The target is a DUF3221 domain-containing protein. Its site combines a largely hydrophobic helix, an exposed strand edge and a charged loop, and the binder is a 121-residue nanobody. All structures and binding outcomes here are computed predictions, and none comes from an experiment.

Target sequence: MGDITLTKKLFYVLIASALLMISGCSNEGETTTVTIDSIDAEEVLKLNPDADIFQYDGVIYKTNIDWVEELSLTKDVQIGDIVTRNDANTDFNDEMSNKLPVGAKIFSAKEREDILLVEVNEETLKYLAIVEG

Starting binder: QVQLQESGGGLVQAGGSLRLSCAASGRTDRIYPSGWFRQAPGTEREFVAAIHWYTRNTYYADSVKGRFTISIDKAKNTVYLQMNSLKPEDTAVYYCAALKLVGKLTYDLYWGQGTQVTVSS

This is the structural model for those sequences.
């Protein structure tokens, strides 16, 4: 009970935002800022048990997303590294992965805030923040 | 800034079809085309359809399920609405909605200027 409501979060955000704009609170051309919650590791792994993920700053990041792999992204600043690997359960905390090795370096990307780059054995992997919806 | 431009609207007889497109222009590298809303005169803007850029889950208002199909082309930063079996009650201005990434998990909601769809009986 309740899993259906979590998967509809994008829908609720759009509906709530439209209601605010239409109820006479907005001018044409103005924008509204919204926040969409991150999905947690338990939900990601329930939907795709083979997902390659890690958590950083409370957000789950996943690799192997086709359109993301096509992006040209540039490492910016090292913001952390993988300190724990957990392939046994879904209790995740920050800098914990299920597949990345301990010591993998985590970088921000110059082009986007929702993608982190992870360096493993001289290869760079692209990880996308997973939001509800 | 980012601007959204709808196209494909027009006048069509009941039972007909239209395909709406919404293309983002400007600085588009952080844009997630997300959905469609509509507004008839004297009413509030209502939800029509949405699509999630990662999961590709689709969402439809009950009044359009089975008749309308939303899709995206992320490479072109374009969201589409295929409207089949159109009815006079579908007459409205259709607005594209997109989310622009402005922080970690934080987005600005952008609206298009709207395109008129008129369905005659």
């Amino acid at each position: 009970m309740g899993d259906i409501t979590l998967t509809k979060k994008l829908f609720y955000v759009l509906i709530a935002s439209a209601l605010l704009m239409i109820s006479g609170c907005s001018n044409e051309g103005e924008t509204t800022t919204v926040t969409i919650d991150s999905i947690d590791a338990e939900e990601v792994l329930k939907l795709n048990p083979d997902a390659d993920i890690f958590q950083y700053d409370g957000v789950i990041y996943k690799t192997n997303i086709d359109w993301v792999e096509e992006l040209s992204l540039t490492k910016d600043v090292q913001i952390g590294d993988i300190v724990t690997r957990n392939d046994a359960n879904t209790d995740f905390n920050d800098e914990m992965s299920n597949k990345l090795p301990v010591g993998a370096k985590i970088f921000s990307a110059k082009e986007r805030e929702d993608i982190l780059l992870v360096e493993v054995n001289e290869e760079t992997l692209k990880y996308l923040a997973i939001v509800e919806g | 800034q980012v601007q959204l431009q709808e196209s494909g609207g027009g006048l069509v007889q009941a039972g007909g079809s239209l395909r709406l497109s919404c293309a983002a222009s400007g600085r588009t590298d952080r844009i997630y085309p997300s959905g469609w809303f509509r507004q008839a005169p004297g009413t509030e803007r209502e939800f029509v359809a949405a699509i999630h850029w990662y999961t590709r889950n689709t969402y439809y208002a009950d009044s359009v399920k089975g008749r309308f199909t939303i899709s995206i082309d992320k490479a072109k930063n374009t969201v589409y609405l295929q409207m089949n079996s159109l009815k006079p009650e579908d007459t409205a201005v259709y607005y594209c909605a997109a989310l622009k990434l402005v922080g970690k998990l934080t987005y600005d909601l952008y609206w298009g200027q709207g395109t008129q769809v008129t369905v005659s009986s």

Numbering runs sequentially along each chain, with no antibody scheme. Each mutant is made from the baseline, the best design so far, and compared with it.

## Mutant 1

In the binder's CDR3, Lys104 forms a salt bridge with target Asp57 and rests on target Val59. Does Lys104Pro enhance affinity over the starting design?

Yes, predicted affinity is enhanced, and this mutant becomes the baseline. Pro104 only grazes target Tyr61, Glu113, Asp114 and Ala129, but the pose shifts. Binder Leu105 gains packing against target Ile36 and Ala129, and binder Tyr54 against target Trp67, while binder Asp29 and His52 lose hydrogen bonds. Proline restricts the backbone, so the benefit may come from the shape of the loop.

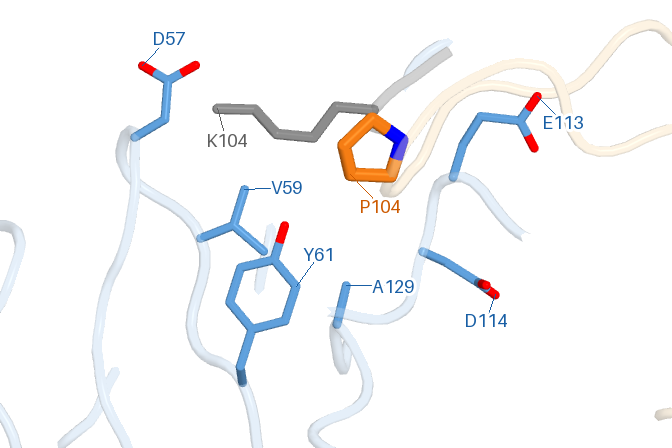
Lys104Pro is shown with the old side chain gray, the new one orange, and target residues including Asp57, Val59 and Glu113 blue. In every panel, a dashed line is a polar contact in that particular model; the text goes by what most predictions agree on, which may be fewer bonds.

## Mutant 2

Binder Tyr59, in CDR2, has no consistent partner in this pose, and Pro104 only brushes the target. Are Tyr59His and Pro104Gln together likely to gain or lose affinity?

They are predicted to lose a great deal. No reliable pose emerges, so the new contacts are unknown. Removing proline may loosen CDR3, but the two mutations cannot be separated.

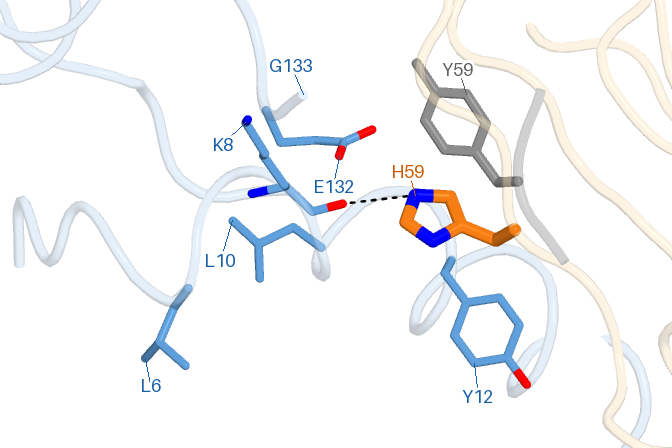
Tyr59His is shown with target Lys8, Leu10, Tyr12 and Glu132.

## Mutant 3

Binder Leu101, in CDR3, lies against Arg112 and Asp114 of the target's charged loop. What is the expected outcome of Leu101Phe?

Binding is likely to be severely impaired, and the binder can no longer be placed with confidence. Both side chains are hydrophobic, which suggests that the larger, rigid ring is the wrong shape for this space.

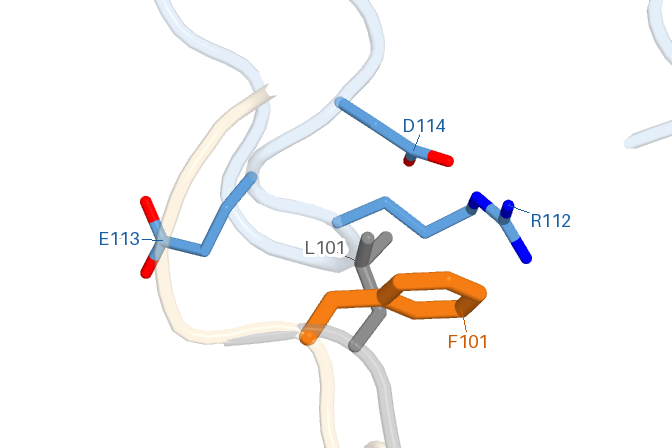
Leu101Phe is shown with target Arg112, Glu113 and Asp114.

## Mutant 4

Binder Leu101 meets target Arg112 and Asp114, and binder Pro104 skims the same loop. Is Leu101Ser with Pro104Phe a good or bad idea for binding?

A bad idea by prediction: binding drops sharply, leaving no dependable pose. Serine may supply too little packing, and phenylalanine exchanges backbone restraint for bulk. Either could be responsible.

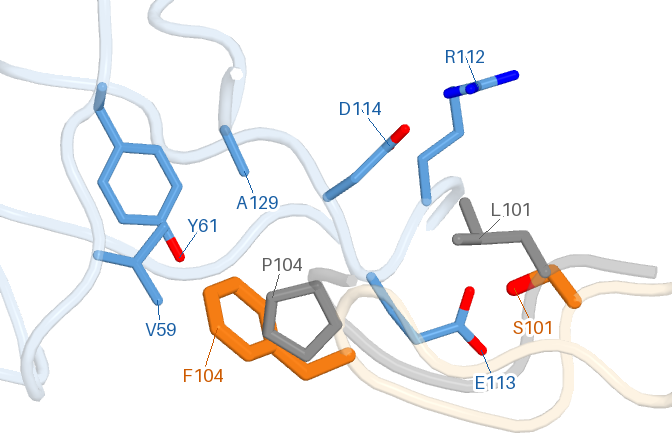
Pro104Phe and Leu101Ser are laid onto the baseline's pose, with target Tyr61, Arg112 and Asp114.

## Mutant 5

Binder Tyr59 lacks a steady contact, Leu101 touches target Arg112 and Asp114, and binder Thr106, in CDR3, hydrogen-bonds to target Thr35. What consequence do Tyr59Val, Leu101Gln and Thr106His have?

Predicted binding becomes weaker, although the new contacts look appealing. Binder Val59 meets target Phe11, Gln101 hydrogen-bonds to target Asp114 and the Glu113 backbone, and His106 keeps the bond to target Thr35. However, binder Leu105 loses its packing against target Ile36, Ala129 and Val131. The added polar contacts may not repay that loss of hydrophobic burial.

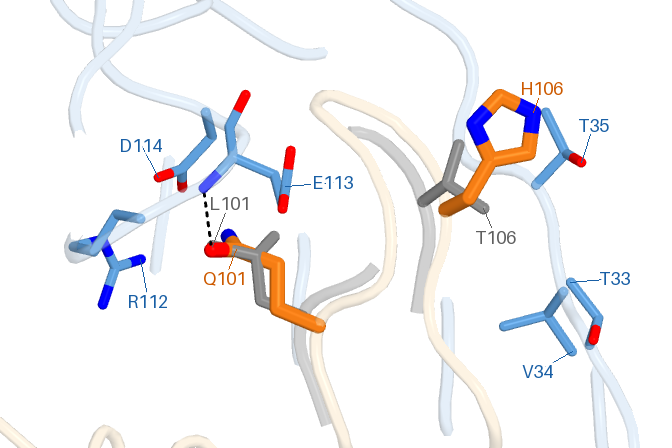
Leu101Gln and Thr106His are shown with target Thr35, Glu113 and Asp114.

## Mutant 6

Binder Leu105 pairs its backbone with target Ile36, and its side chain nestles among target Ile36, Ser38, Ala129 and Val131. Does Leu105Asp enhance affinity?

No, predicted affinity is greatly diminished, and the pose becomes uncertain. Burying a carboxylate in this mostly nonpolar patch would strip away its water with little compensation, a likely cause of the loss.

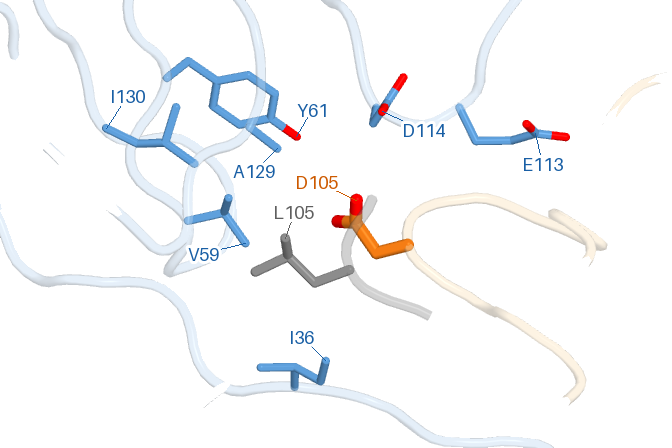
Leu105Asp is laid onto the baseline's pose, with target Ile36, Val59 and Ala129.

## Mutant 7

Binder Arg30, in CDR1, forms a salt bridge with target Glu113. In CDR3, Lys100 has no steady partner, while Tyr107 pairs its backbone with target Val34 and leans on target Ile36. Are Arg30Leu, Lys100Val and Tyr107Phe likely to gain or lose affinity?

They are predicted to gain a great deal, and all three enter the baseline. Leu30 trades the salt bridge for packing against target Arg112, and Val100 still has no steady partner. Phe107 keeps tyrosine's contacts and adds target Leu10, which binder Tyr32 now also reaches. Binder Arg27 and Asp29 gain hydrogen bonds to the charged loop. A ring without a hydroxyl plausibly suits the nonpolar space between helix and strand, but no single mutation can be credited.

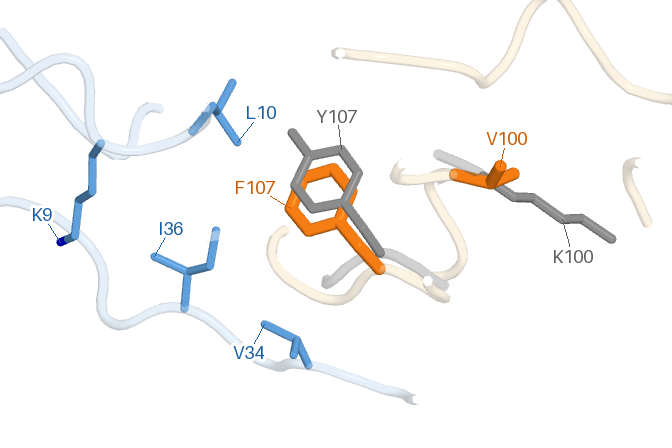
Tyr107Phe and Lys100Val are shown with target Lys9, Leu10, Val34 and Ile36.

## Mutant 8

Binder Thr106 hydrogen-bonds to target Thr35, and binder Phe107 spans target Leu10 and Ile36. What outcome is expected from Thr106His with Phe107Asn?

Binding is likely to be heavily impaired, with no trustworthy pose. Histidine kept the hydrogen bond in mutant 5, so suspicion falls more on small, polar asparagine replacing a hydrophobic ring, although neither mutation is isolated.

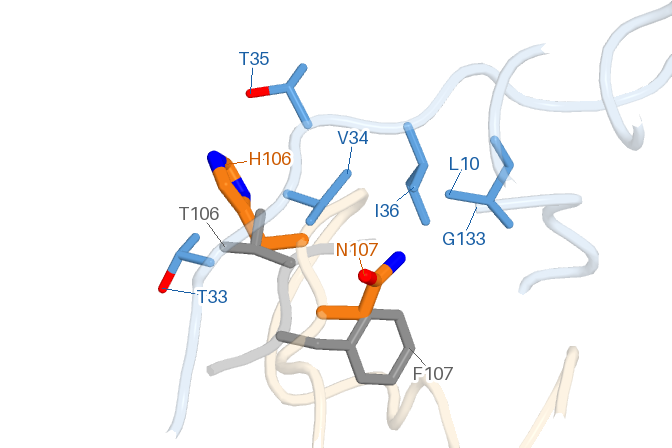
Phe107Asn and Thr106His are shown with target Leu10, Thr35 and Ile36.

## Mutant 9

Binder Ala50, in CDR2, touches target Phe11, and binder Leu99, in CDR3, touches target Val13 and Leu14. Binder Leu105 sits among target Ile36, Ser38, Val59, Ala129 and Val131. Is combining Ala50Phe, Leu99Val and Leu105Tyr a good or bad idea?

A bad one, as modelled binding falls steeply. Phe50 still meets target Phe11, but Val99 loses target Val13, and Tyr105 loses packing with target Ile36 and Ala129 while keeping its backbone bond. Binder Tyr32 and Phe37 also lose helix contacts. Enlarging two side chains and shortening another probably spoils the fit.

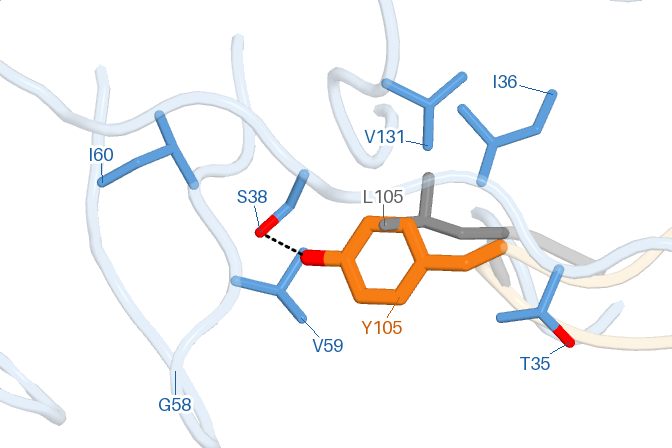
Leu105Tyr is shown with target Ile36, Ser38, Val59 and Val131.

## Mutant 10

Binder Asn57, in CDR2, contacts target Ile4 and Phe11, while binder Phe107 contacts target Leu10 and Ile36. What do Asn57Tyr and Phe107His do to binding?

Computed binding becomes much weaker. Tyr57 adds target Thr7, but His107 loses target Leu10. Along the strand, binder Thr106 loses its hydrogen bond, and binder Leu105 and Leu109 lose some packing. A smaller, more polar ring may seat CDR3 less well, though Tyr57 could contribute.

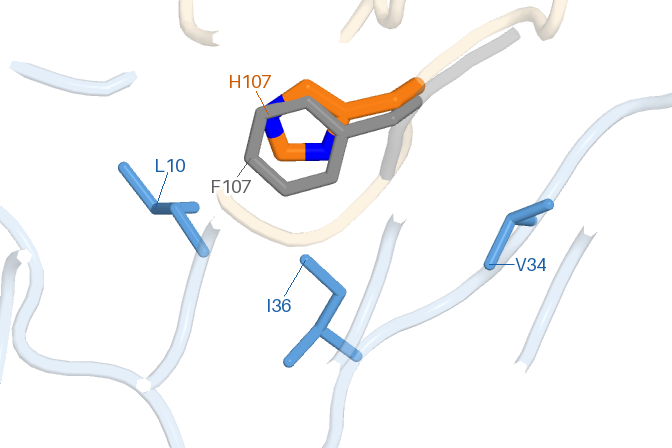
Phe107His is shown with target Leu10, Val34 and Ile36.

## Mutant 11

Binder Leu30 rests against target Arg112, and binder Ile51, in CDR2, scarcely reaches target Phe11. Do Leu30Val and Ile51Ser enhance affinity?

No, predicted affinity is diminished. Val30 only grazes target Glu111 and Arg112, and Ser51 remains marginal. Valine may be too short to lie along the arginine, or serine may weaken the nanobody's own packing beneath CDR2.

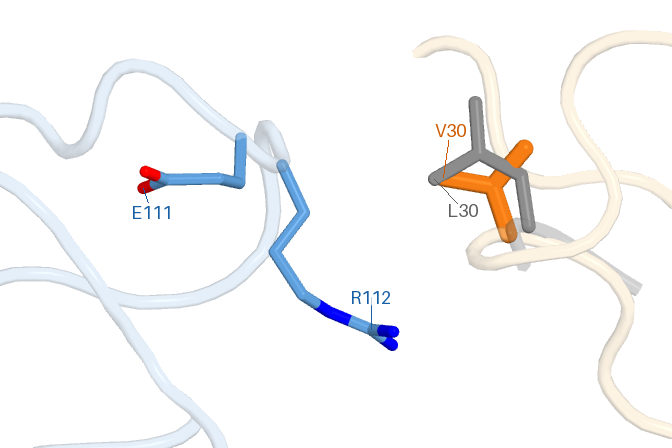
Leu30Val is shown with target Glu111 and Arg112.

## Mutant 12

Binder Leu101 contacts target Arg112 and Asp114. Binder Thr106 and Asp108 hydrogen-bond to target Thr35 and Thr33 respectively, and Asp108 also touches target Thr31. Are Leu101Lys, Thr106Trp and Asp108Tyr likely to gain or lose affinity?

A large loss is predicted, without a credible pose to explain it. Bulky rings may disrupt the short polar links to the strand, and lysine would bring a positive charge near target Arg112.

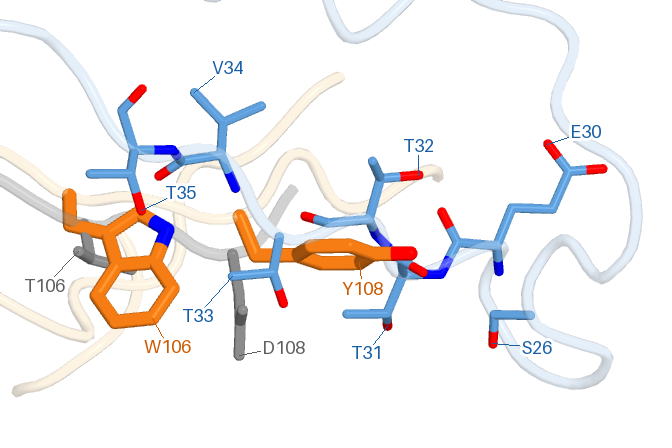
Thr106Trp and Asp108Tyr are laid onto the baseline's pose, with target Thr31, Thr33 and Thr35.

## Mutant 13

Binder Tyr54, in CDR2, lies against target Trp67 and hydrogen-bonds to target Arg112. Binder Leu105 covers target Ile36, Ser38, Val59, Ala129 and Val131. What is the expected outcome of Tyr54Ile with Leu105Ile?

Binding is likely improved, and both mutations join the baseline. Ile54 retains target Trp67 but gives up the hydrogen bond. Ile105 keeps the backbone pairing with target Ile36, and its side chain now touches target Thr35, Val59 and Val131. Binder His52 gains a hydrogen bond to target Glu132, while binder Tyr32 and Leu101 lose some packing. These mixed changes do not clearly explain the gain, though beta-branched isoleucine may favor the extended backbone at position 105.

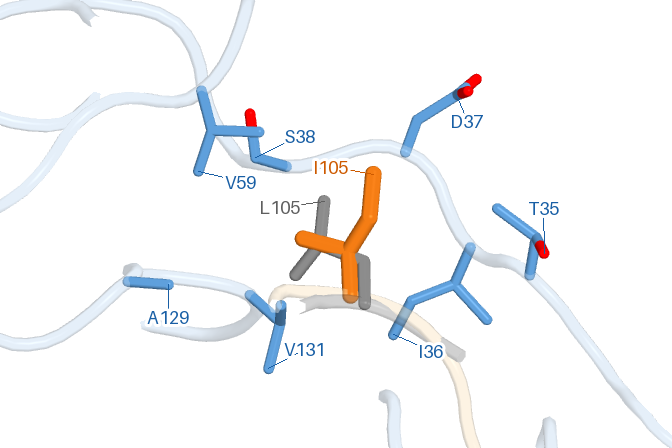
Leu105Ile is shown with target Thr35, Ile36, Val59 and Val131.

## Mutant 14

Binder Phe107 bridges target Leu10 and Ile36 and pairs its backbone with target Val34. Is Phe107Leu a good or bad idea?

A bad idea, since predicted binding drops. Leu107 keeps the strand contacts but misses target Leu10. Binder Thr106 loses its bond to target Thr35, and binder Leu109 loses target Met21. This single mutation suggests that hydrophobicity is not enough, and that the ring's reach and shape matter.

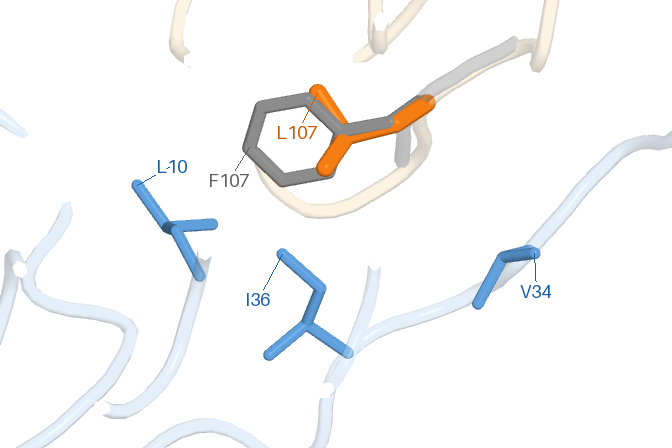
Phe107Leu is shown with target Leu10, Val34 and Ile36.

## Mutant 15

Binder Ile105 touches target Thr35, Val59 and Val131, binder Phe107 touches target Leu10 and Ile36, and binder Asp108 hydrogen-bonds to target Thr33. What consequence do Ile105Glu, Phe107Leu and Asp108Ser have?

Predicted binding becomes far weaker, and no convincing pose remains. Phe107Leu alone costs less, so the other mutations apparently add to the damage. A carboxylate at position 105 is the likelier cause, given mutant 6.

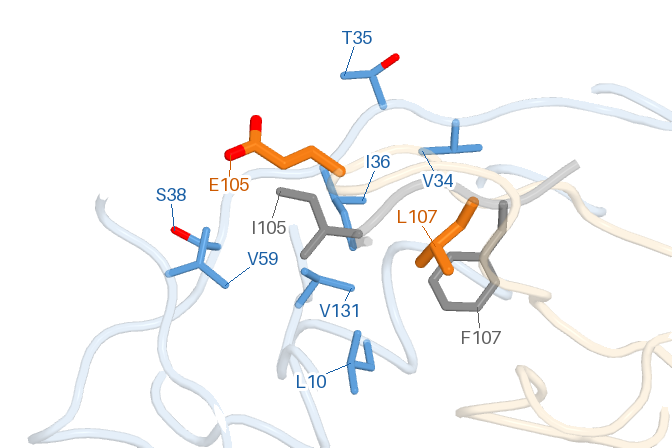
Ile105Glu and Phe107Leu are shown with target Leu10, Ile36, Val59 and Val131.

## What the target wants

Mutant 13 is the best design overall, with a confidently modelled interface and much stronger predicted binding than the start. It carries Arg30Leu, Tyr54Ile, Lys100Val, Lys104Pro, Leu105Ile and Tyr107Phe.

Final binder: QVQLQESGGGLVQAGGSLRLSCAASGRTDLIYPSGWFRQAPGTEREFVAAIHWITRNTYYADSVKGRFTISIDKAKNTVYLQMNSLKPEDTAVYYCAALVLVGPITFDLYWGQGTQVTVSS

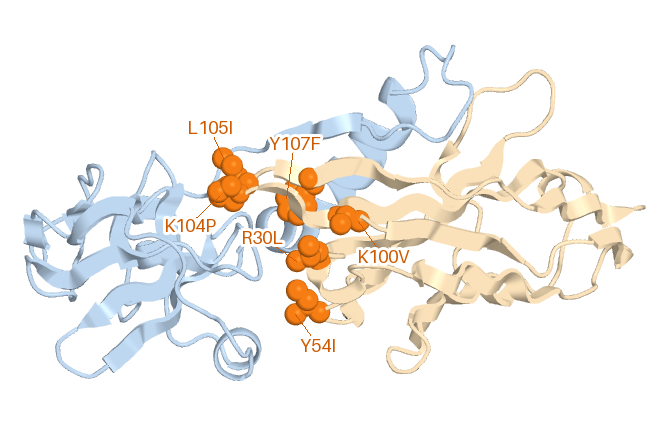
The final complex is shown with the target pale blue, the binder pale orange, and side chains that differ from the start as orange spheres.

The predictions favor a CDR3 that runs along the strand edge, with binder positions 105, 107 and 109 pairing backbones with target Ile36, Val34 and Thr32. They favor an aliphatic side chain at 105 and phenylalanine at 107, the only residue tried there that is seen to reach target Leu10. Between these, the short polar Thr106 and Asp108 bond to the target's threonines. Earlier in CDR3, leucine is preferred at 101 and proline at 104.

The target's helix is covered by binder Pro33, Phe37, Phe47, Ala50, Tyr59, Leu99, Leu109 and Trp111, a largely hydrophobic surface. Its charged loop takes hydrogen bonds from binder Arg27, Asp29 and Tyr32 and packing from binder Leu30, while target Trp67 meets binder Ile54.

The predictions argue most directly against a negative charge at binder position 105, phenylalanine at 101 and leucine at 107. Combined mutations also caution against polar residues at 101 or 107, bulky rings at 105, 106 or 108, and replacing Pro104. Overall, they favor keeping a close hydrophobic fit over adding polar contacts at its expense.